Researcher: The target is a DsbA family protein from Paracoccus nototheniae: METSRITYLFDPLCGWCYGASDIIVQLAAKKGLSVVLMPSGLFCGWNALPMDDAMASHSWKTDQRIARLTGKTFSADYHSRILGDRKGRVDSRLATAALTAVSLTDPEQELTALRRIQTARFIEGRDVTSGAVLHQILTDLQLGRAAQMVQDAPPALAQTSRDRIVASEALMARLGASSVPALVIGDDTGQRLITTDVMFENPDLVTRLSPAWGHTH

The starting minibinder is: SDYDRLVDDLLEFLEDFAERHDDFRRRGRVDAEEVKRLFLREFRRRFPDLERIFRQLALFLDSQFGFPGEESDFDEFLLITRRLIESIRNLRD

Backbone model:
């Protein structure tokens, strides 16, 4: 087999997942690797907490730790516009649905869409919990079919998005995964979990993850 | 909501957890991974039938308190966890 599968467990609003984004792009660029995105549901549904003073302070503290570890930018615009919006919630439901729309219409562009959503949130300070903002992001990426699905919001899109989350939950339960970002290496016959801490504590991870070869060179 | 009794039970558990582990408050800054691990272990023992809620709590708390080398205030852990439990009232029928 010349292509090995890496499954990426993530949430589009998760700061640690944004911190790992360069790793994911580098893996996706390696010949012989295929990166499949699976949304974990971390901030979807009942756990979409409001951005009150405590949540905003805790989030910014965590973001500064991520920045120190990874060098990724968490901008002043993100701090003031997103973490400062007391009417906001950390709710990834619509961003996950937008990524689901991309997966259904232009699946090879889903990672690009995820990176654009993360940039919009953490660098540009844009509200990616907004359907209008997500529609604009997809339109700017020339993903018009996905943008139309986000605007129309058909029940099937929401259902497919929930089904992807349920599949992620089942995979995480089977492998004992309790955090995102995480990677699952391999297929149904043998899967190996790479946990969040391993991803950030191993700077040579991208180099060490090679496509499966046969027994020959 | 239909979930009010569940939330009350979970909040009582959180209060009992805080009392059982009051030594964390006296230590000041604590290892967030230790606190989270103990909370989730005791949660699963007390509520073995709440599998999906357990998995969602675990995932959320790991995102907030579990990595890397994090130290936190025990009262911060309790506050965030209380907010998460209370949000269960927002579940739809």
């Amino acid at each position: 087999m010349e292509t090995s599968r890496i499954t990426y467990l993530f949430d589009p609003l998760c700061g640690w997942c944004y911190g790992a984004s360069d790793i994911i792009v580098q893996l996706a660029a390696k010949k012989g690797l295929s990166v499949v995105l699976m949304p974990s549901g971390l901030f979807c549904g009942w756990n979409a907490l409001p951005m009150d003073d405590a949540m905003a302070s805790h989030s910014w503290k965590t973001d500064q730790r991520i920045a120190r570890l990874t060098g990724k930018t968490f901008s002043a615009d993100y701090h003031s516009r997103i973490l400062g919006d007391r009417k906001g919630r950390v709710d990834s439901r619509l961003a996950t649905a937008a990524l689901t729309a991309v997966s259904l219409t232009d699946p090879e562009q889903e990672l690009t869409a995820l990176r654009r959503i993360q940039t919009a949130r953490f660098i540009e300070g844009r509200d990616v919990t907004s359907g209008a903002v997500l529609h604009q992001i997809l339109t700017d990426l020339q993903l018009g079919r996905a943008a139309q699905m986000v605007q129309d919001a058909p029940p099937a899109l929401a259902q497919t998005s929930r089904d992807r989350i349920v599949a992620s939950e089942a995979l995480m339960a089977r492998l004992g995964a309790s955090s995102v970002p995480a990677l699952v290496i391999g297929d149904d016959t043998g899967q190996r979990l790479i946990t969040t801490d391993v991803m950030f504590e191993n700077p040579d991870l991208v180099t060490r993850l090679s496509p499966a070869w046969g027994h020959t060179h | 909501s239909d979930y009010d009794r569940l939330v009350d039970d979970l909040l009582e558990f959180l209060e009992d957890f805080a009392e059982r582990h009051d030594d964390f408050r006296r230590r000041g800054r604590v290892d967030a991974e230790e606190v989270k691990r103990l909370f989730l272990r005791e949660f699963r023992r007390r509520f073995p039938d709440l599998e999906r809620i357990f998995r969602q709590l675990a995932l959320f708390l790991d995102s907030q308190f579990g990595f890397p080398g994090e130290e936190s205030d025990f009262d911060e852990f309790l506050l965030i966890t209380r907010r998460l439990i209370e949000s269960i009232r927002n579940l739809r029928d």

Modeller: All structures and effects discussed here come from a structural model, so they are plausible predictions that remain untested.

Researcher: What does E76V do to the binder?

Modeller: It ranks about the same, so the starting design remains the baseline. Valine still touches target H58 but gives up glutamate's hydrogen bond to it and the salt bridge to target K61. Those bonds seem dispensable, or new contacts elsewhere offset their loss.

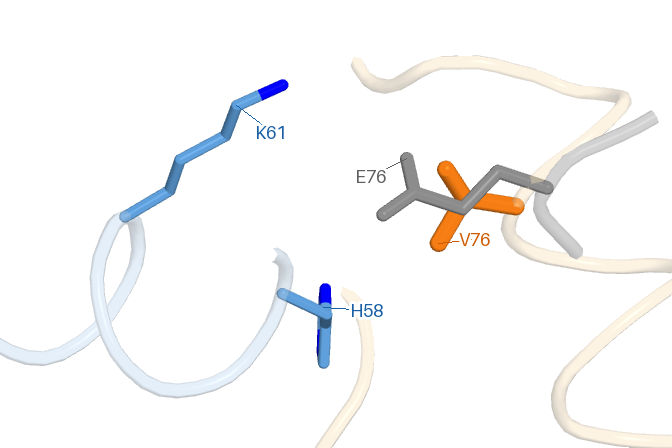
E76V beside target H58 and K61, with the old side chain gray, the new one orange and target residues blue. Throughout, dashed lines are the polar contacts of just the one model drawn; the discussion ignores those that don't recur across predictions.

Researcher: How about L59Y, in helix 3?

Modeller: The modelled interaction gets much weaker. Leucine nestles against target L42, S179 and V180, whereas tyrosine meets C14, W16, L42 and F43, with the binder docked differently. The ring is probably too bulky for the original site.

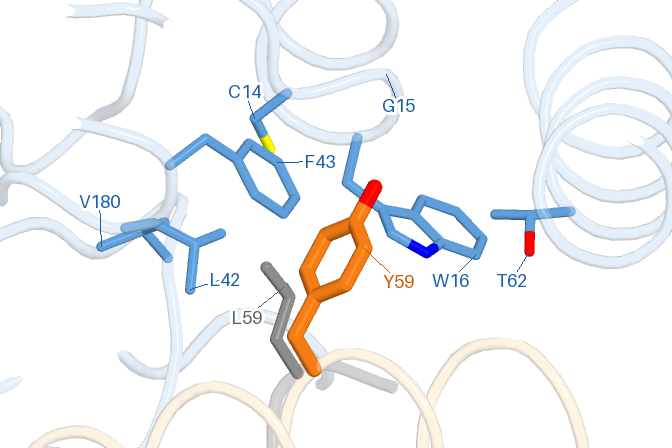
L59Y with target C14, W16, L42, F43 and V180.

Researcher: And Q56F+F65L?

Modeller: That mutant underperforms in silico. Position 56 adds target N47 to its W46 contact, and the smaller L65 still reaches target H58. However, binder Q64 loses its side-chain hold on H58, and binder L84 leaves W46. Neither substitution can be blamed individually.

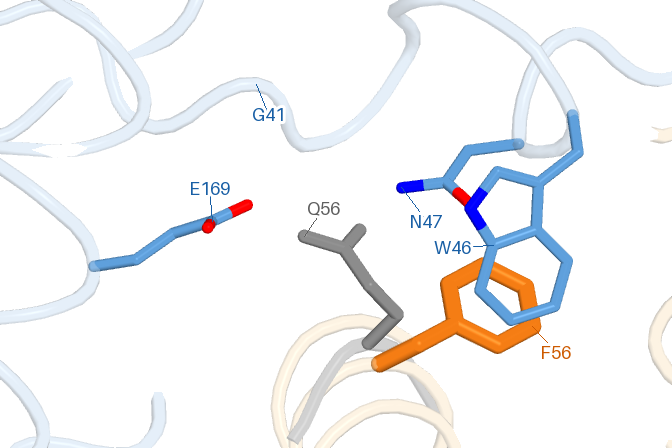
Q56F near target W46, N47 and E169.

Researcher: What happens with F60I?

Modeller: It ranks far worse. Phenylalanine spans a hydrophobic patch formed by target L42, F43 and L49. Isoleucine keeps only L42 of these and picks up N47, suggesting that it cannot cover the patch as the broad ring does.

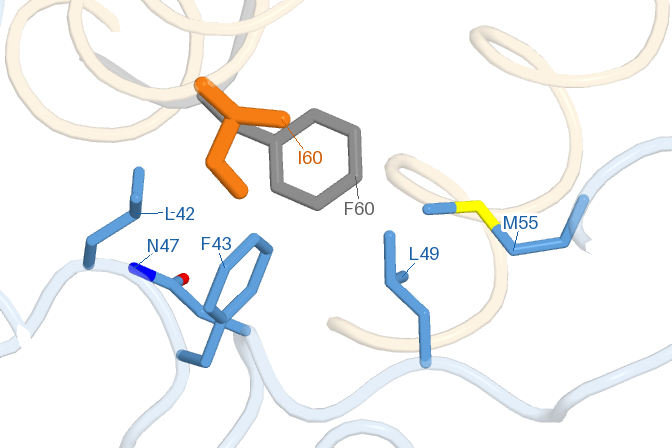
F60I among target L42, F43, N47 and L49.

Researcher: What about L57K+L91S?

Modeller: The pair is expected to hurt badly. Both leucines lie against target W46 in the baseline, and with charged and polar replacements the model finds no reliable placement for the binder. Lost hydrophobic packing is a plausible cause, though either substitution could be responsible.

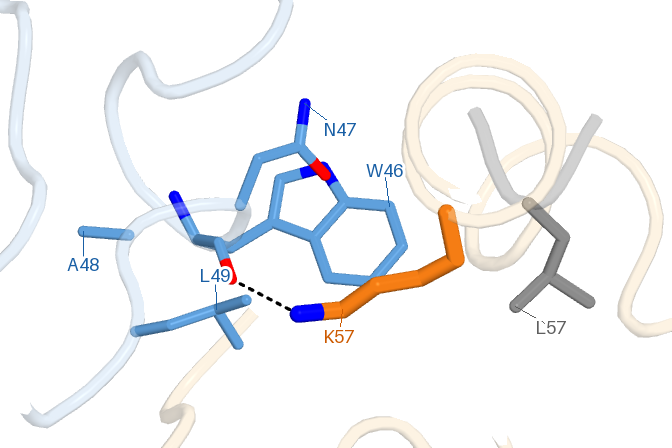
L57K alongside target W46, N47 and L49.

Researcher: How does Q64S fare?

Modeller: It underperforms in silico. The backbone hydrogen bond to target H58 survives, but the shorter serine loses glutamine's side-chain bond and packing there. That may explain the drop, although E76V loses the same contacts without a net penalty.

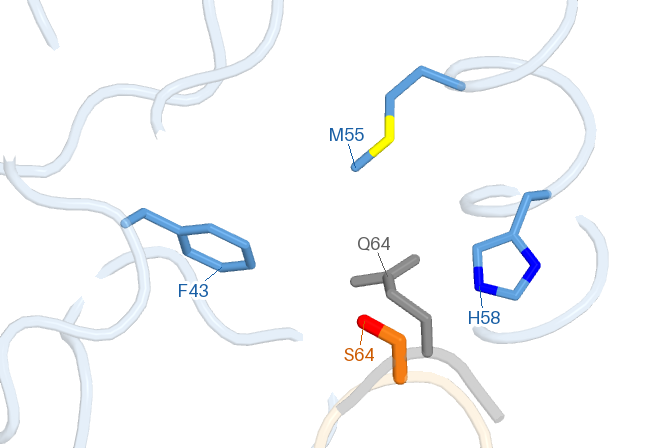
Q64S with target F43, M55 and H58.

Researcher: And L91I, in the loop at the binder's end?

Modeller: This mutant ranks better and becomes the baseline. Both side chains rest on target W46, so the contacts don't explain the gain. Isoleucine's different branching may simply fit the indole ring more closely.

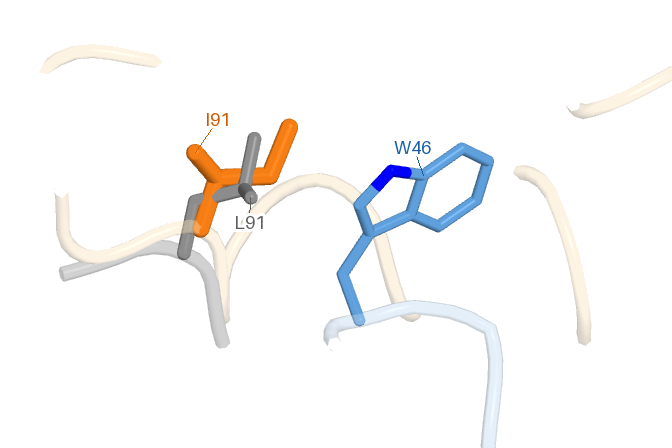
L91I next to target W46.

Researcher: What does L59H+L79E do to that baseline?

Modeller: It ranks much worse. Histidine keeps target L42 and hydrogen-bonds to S179 and the V180 backbone, but the binder shifts. In helix 4, E79 loses leucine's contact with target A54 and finds no lasting partner. Polar bonds may be a poor trade for hydrophobic fit here, though the two effects can't be separated.

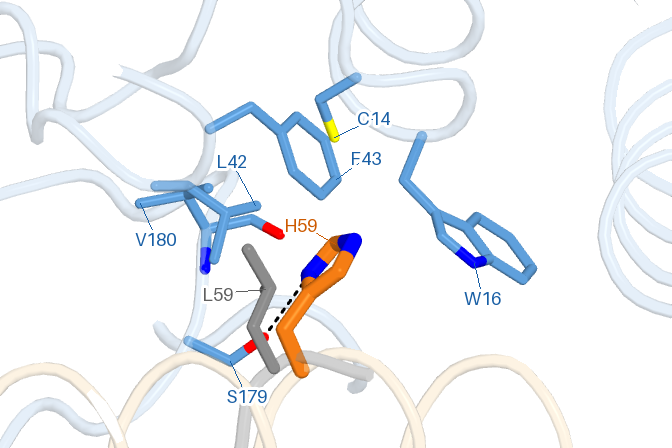
L59H with target L42, S179 and V180.

Researcher: What about L57E?

Modeller: It underperforms severely in silico. With glutamate replacing the leucine against target W46, the model cannot settle on a docking arrangement. Together with the lysine mutant, this suggests that charge of either sign is unwelcome here.

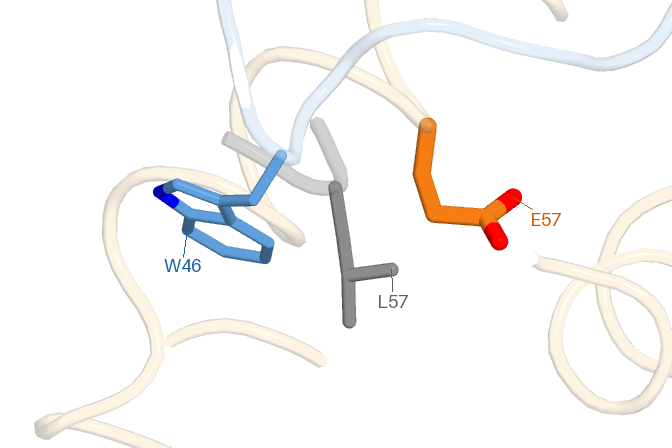
L57E beside target W46.

Researcher: How does F60L compare?

Modeller: The modelled interaction weakens sharply. Leucine retains target L42 and F43 and gains N47 but, like isoleucine, misses L49. Hydrophobicity alone seems insufficient without the ring's reach and flat shape.

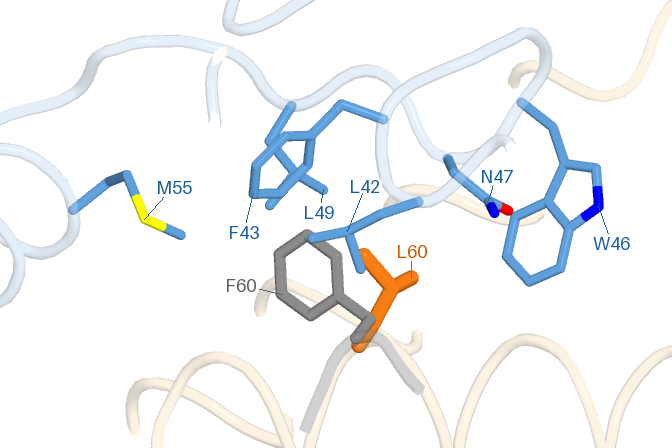
F60L among target L42, F43, N47 and L49.

Researcher: And D62N+S63V?

Modeller: The pair outperforms in silico and joins L91I in the baseline. Aspartate rests against target S179, whereas asparagine hydrogen-bonds to both the backbone and side chain of S178. Valine keeps serine's contact with target L42 and adds V180, a suitably nonpolar partner. Either substitution, or both, could supply the gain.

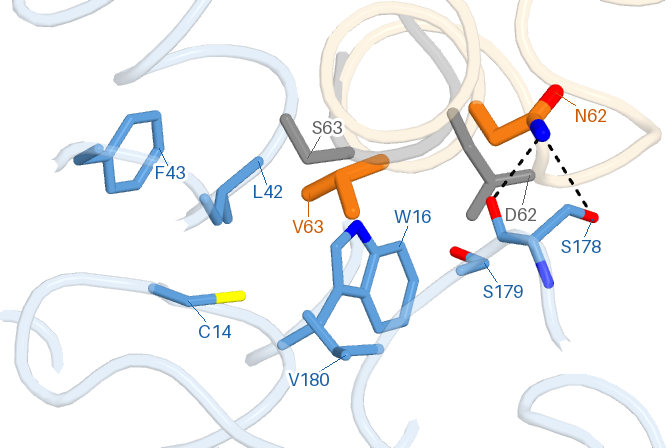
D62N+S63V near target L42, S178, S179 and V180.

Researcher: What if that asparagine then changes, with N62S?

Modeller: That is expected to hurt, so asparagine stays. Serine bonds to the backbone of target S178 and touches S179, but loses the bond to the S178 side chain. Binder V63 also lets go of V180. The longer amide probably engages this target loop more fully.

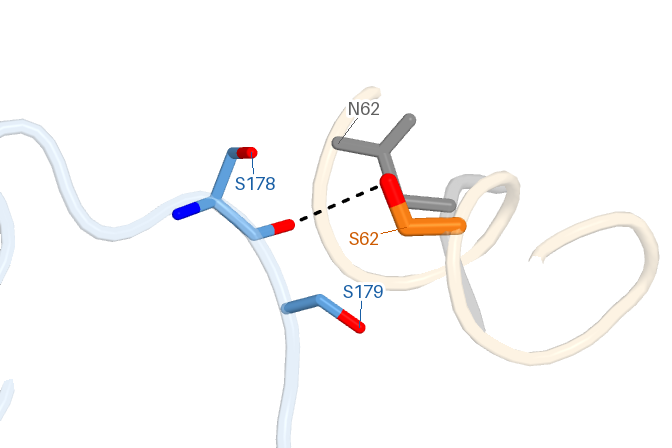
N62S beside target S178 and S179.

Researcher: What does F67M do, in the loop after helix 3?

Modeller: The ranking hardly moves, and the baseline stands. Phenylalanine touches target W16, R65 and F200. Methionine keeps W16, loses F200 and meets R65 through a backbone hydrogen bond. A flexible nonpolar side chain apparently serves about as well as the ring.

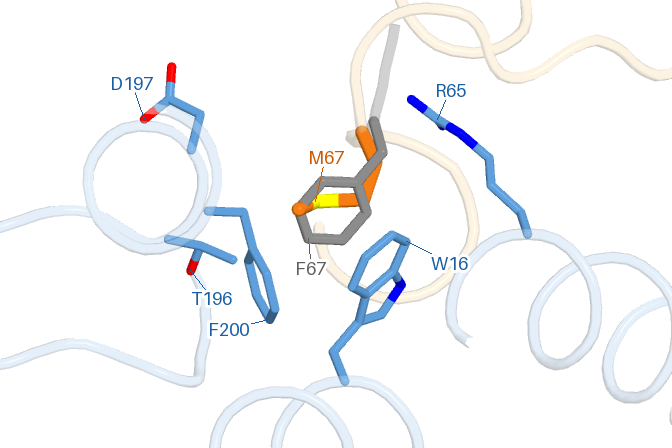
F67M with target W16, R65 and F200.

Researcher: And I88V, in helix 4?

Modeller: It performs comparably in silico and is not kept. Valine touches target W46 as isoleucine does, and binder N90 also comes into contact with that ring. The extra carbon seems unnecessary.

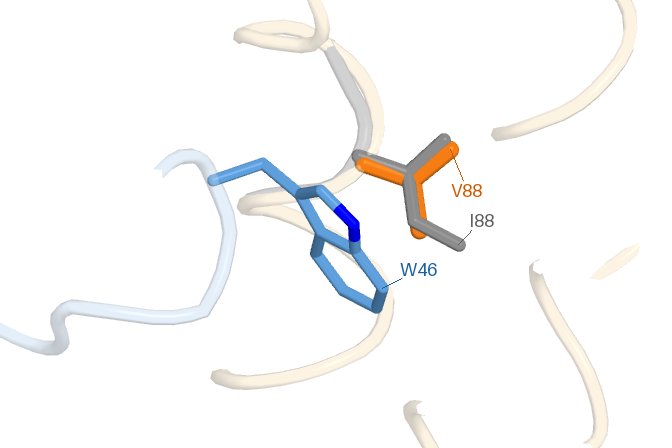
I88V next to target W46.

Researcher: How about F67M+L84K?

Modeller: The modelled interaction is essentially unchanged, as is the baseline. Methionine now touches target W16 and D197 instead of W16, R65 and F200. Lysine exchanges leucine's packing against target W46, N47 and L49 for a hydrogen bond to N47. Since F67M alone is neutral, position 84 appears to tolerate this charge.

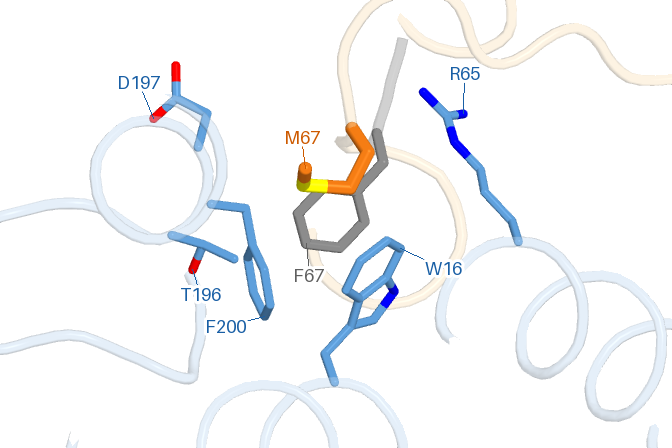
F67M near target W16, R65, D197 and F200.

Researcher: What happens with L57V+E71I?

Modeller: It ranks level with the baseline and is not carried forward. Valine only grazes target W46, and I71 loses glutamate's marginal contact with target K61. Close contact with W46 therefore seems optional at 57. The charged replacements may instead disturb the binder's own packing or be costly to bury.

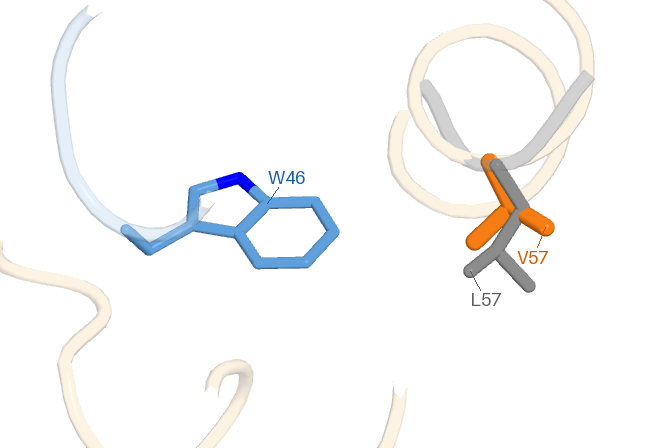
L57V beside target W46.

Researcher: Which design comes out best overall?

Modeller: The one carrying D62N+S63V+L91I, which ranks far better than the start and has a confidently predicted interface.

Its sequence is: SDYDRLVDDLLEFLEDFAERHDDFRRRGRVDAEEVKRLFLREFRRRFPDLERIFRQLALFLNVQFGFPGEESDFDEFLLITRRLIESIRNIRD

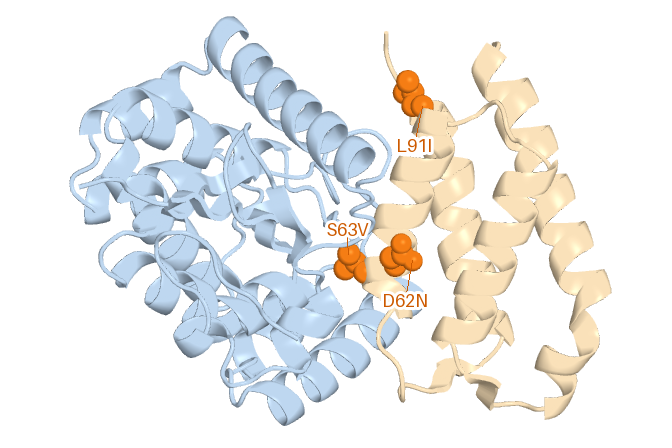
The final complex, with the target pale blue, the binder pale orange and side chains that differ from the start as orange spheres.

Researcher: So what does this target want from a binder?

Modeller: The predictions favor a hydrophobic core on binder helix 3, with phenylalanine at 60 covering target L42, F43 and L49, and leucine at 59 against L42, S179 and V180. Beside these, they favor asparagine at 62 bonding to target S178, paired with valine at 63 against L42 and V180, and glutamine at 64 reaching target H58. Around target W46, they prefer an uncharged, nonpolar residue at 57 and isoleucine over leucine at 91.

Binder positions 67, 76, 84 and 88 look more forgiving. The substitutions expected to hurt, and so to avoid, are charge at 57, a bulky ring at 59, an aliphatic replacement for the ring at 60, and shortening 62 or 64 to serine.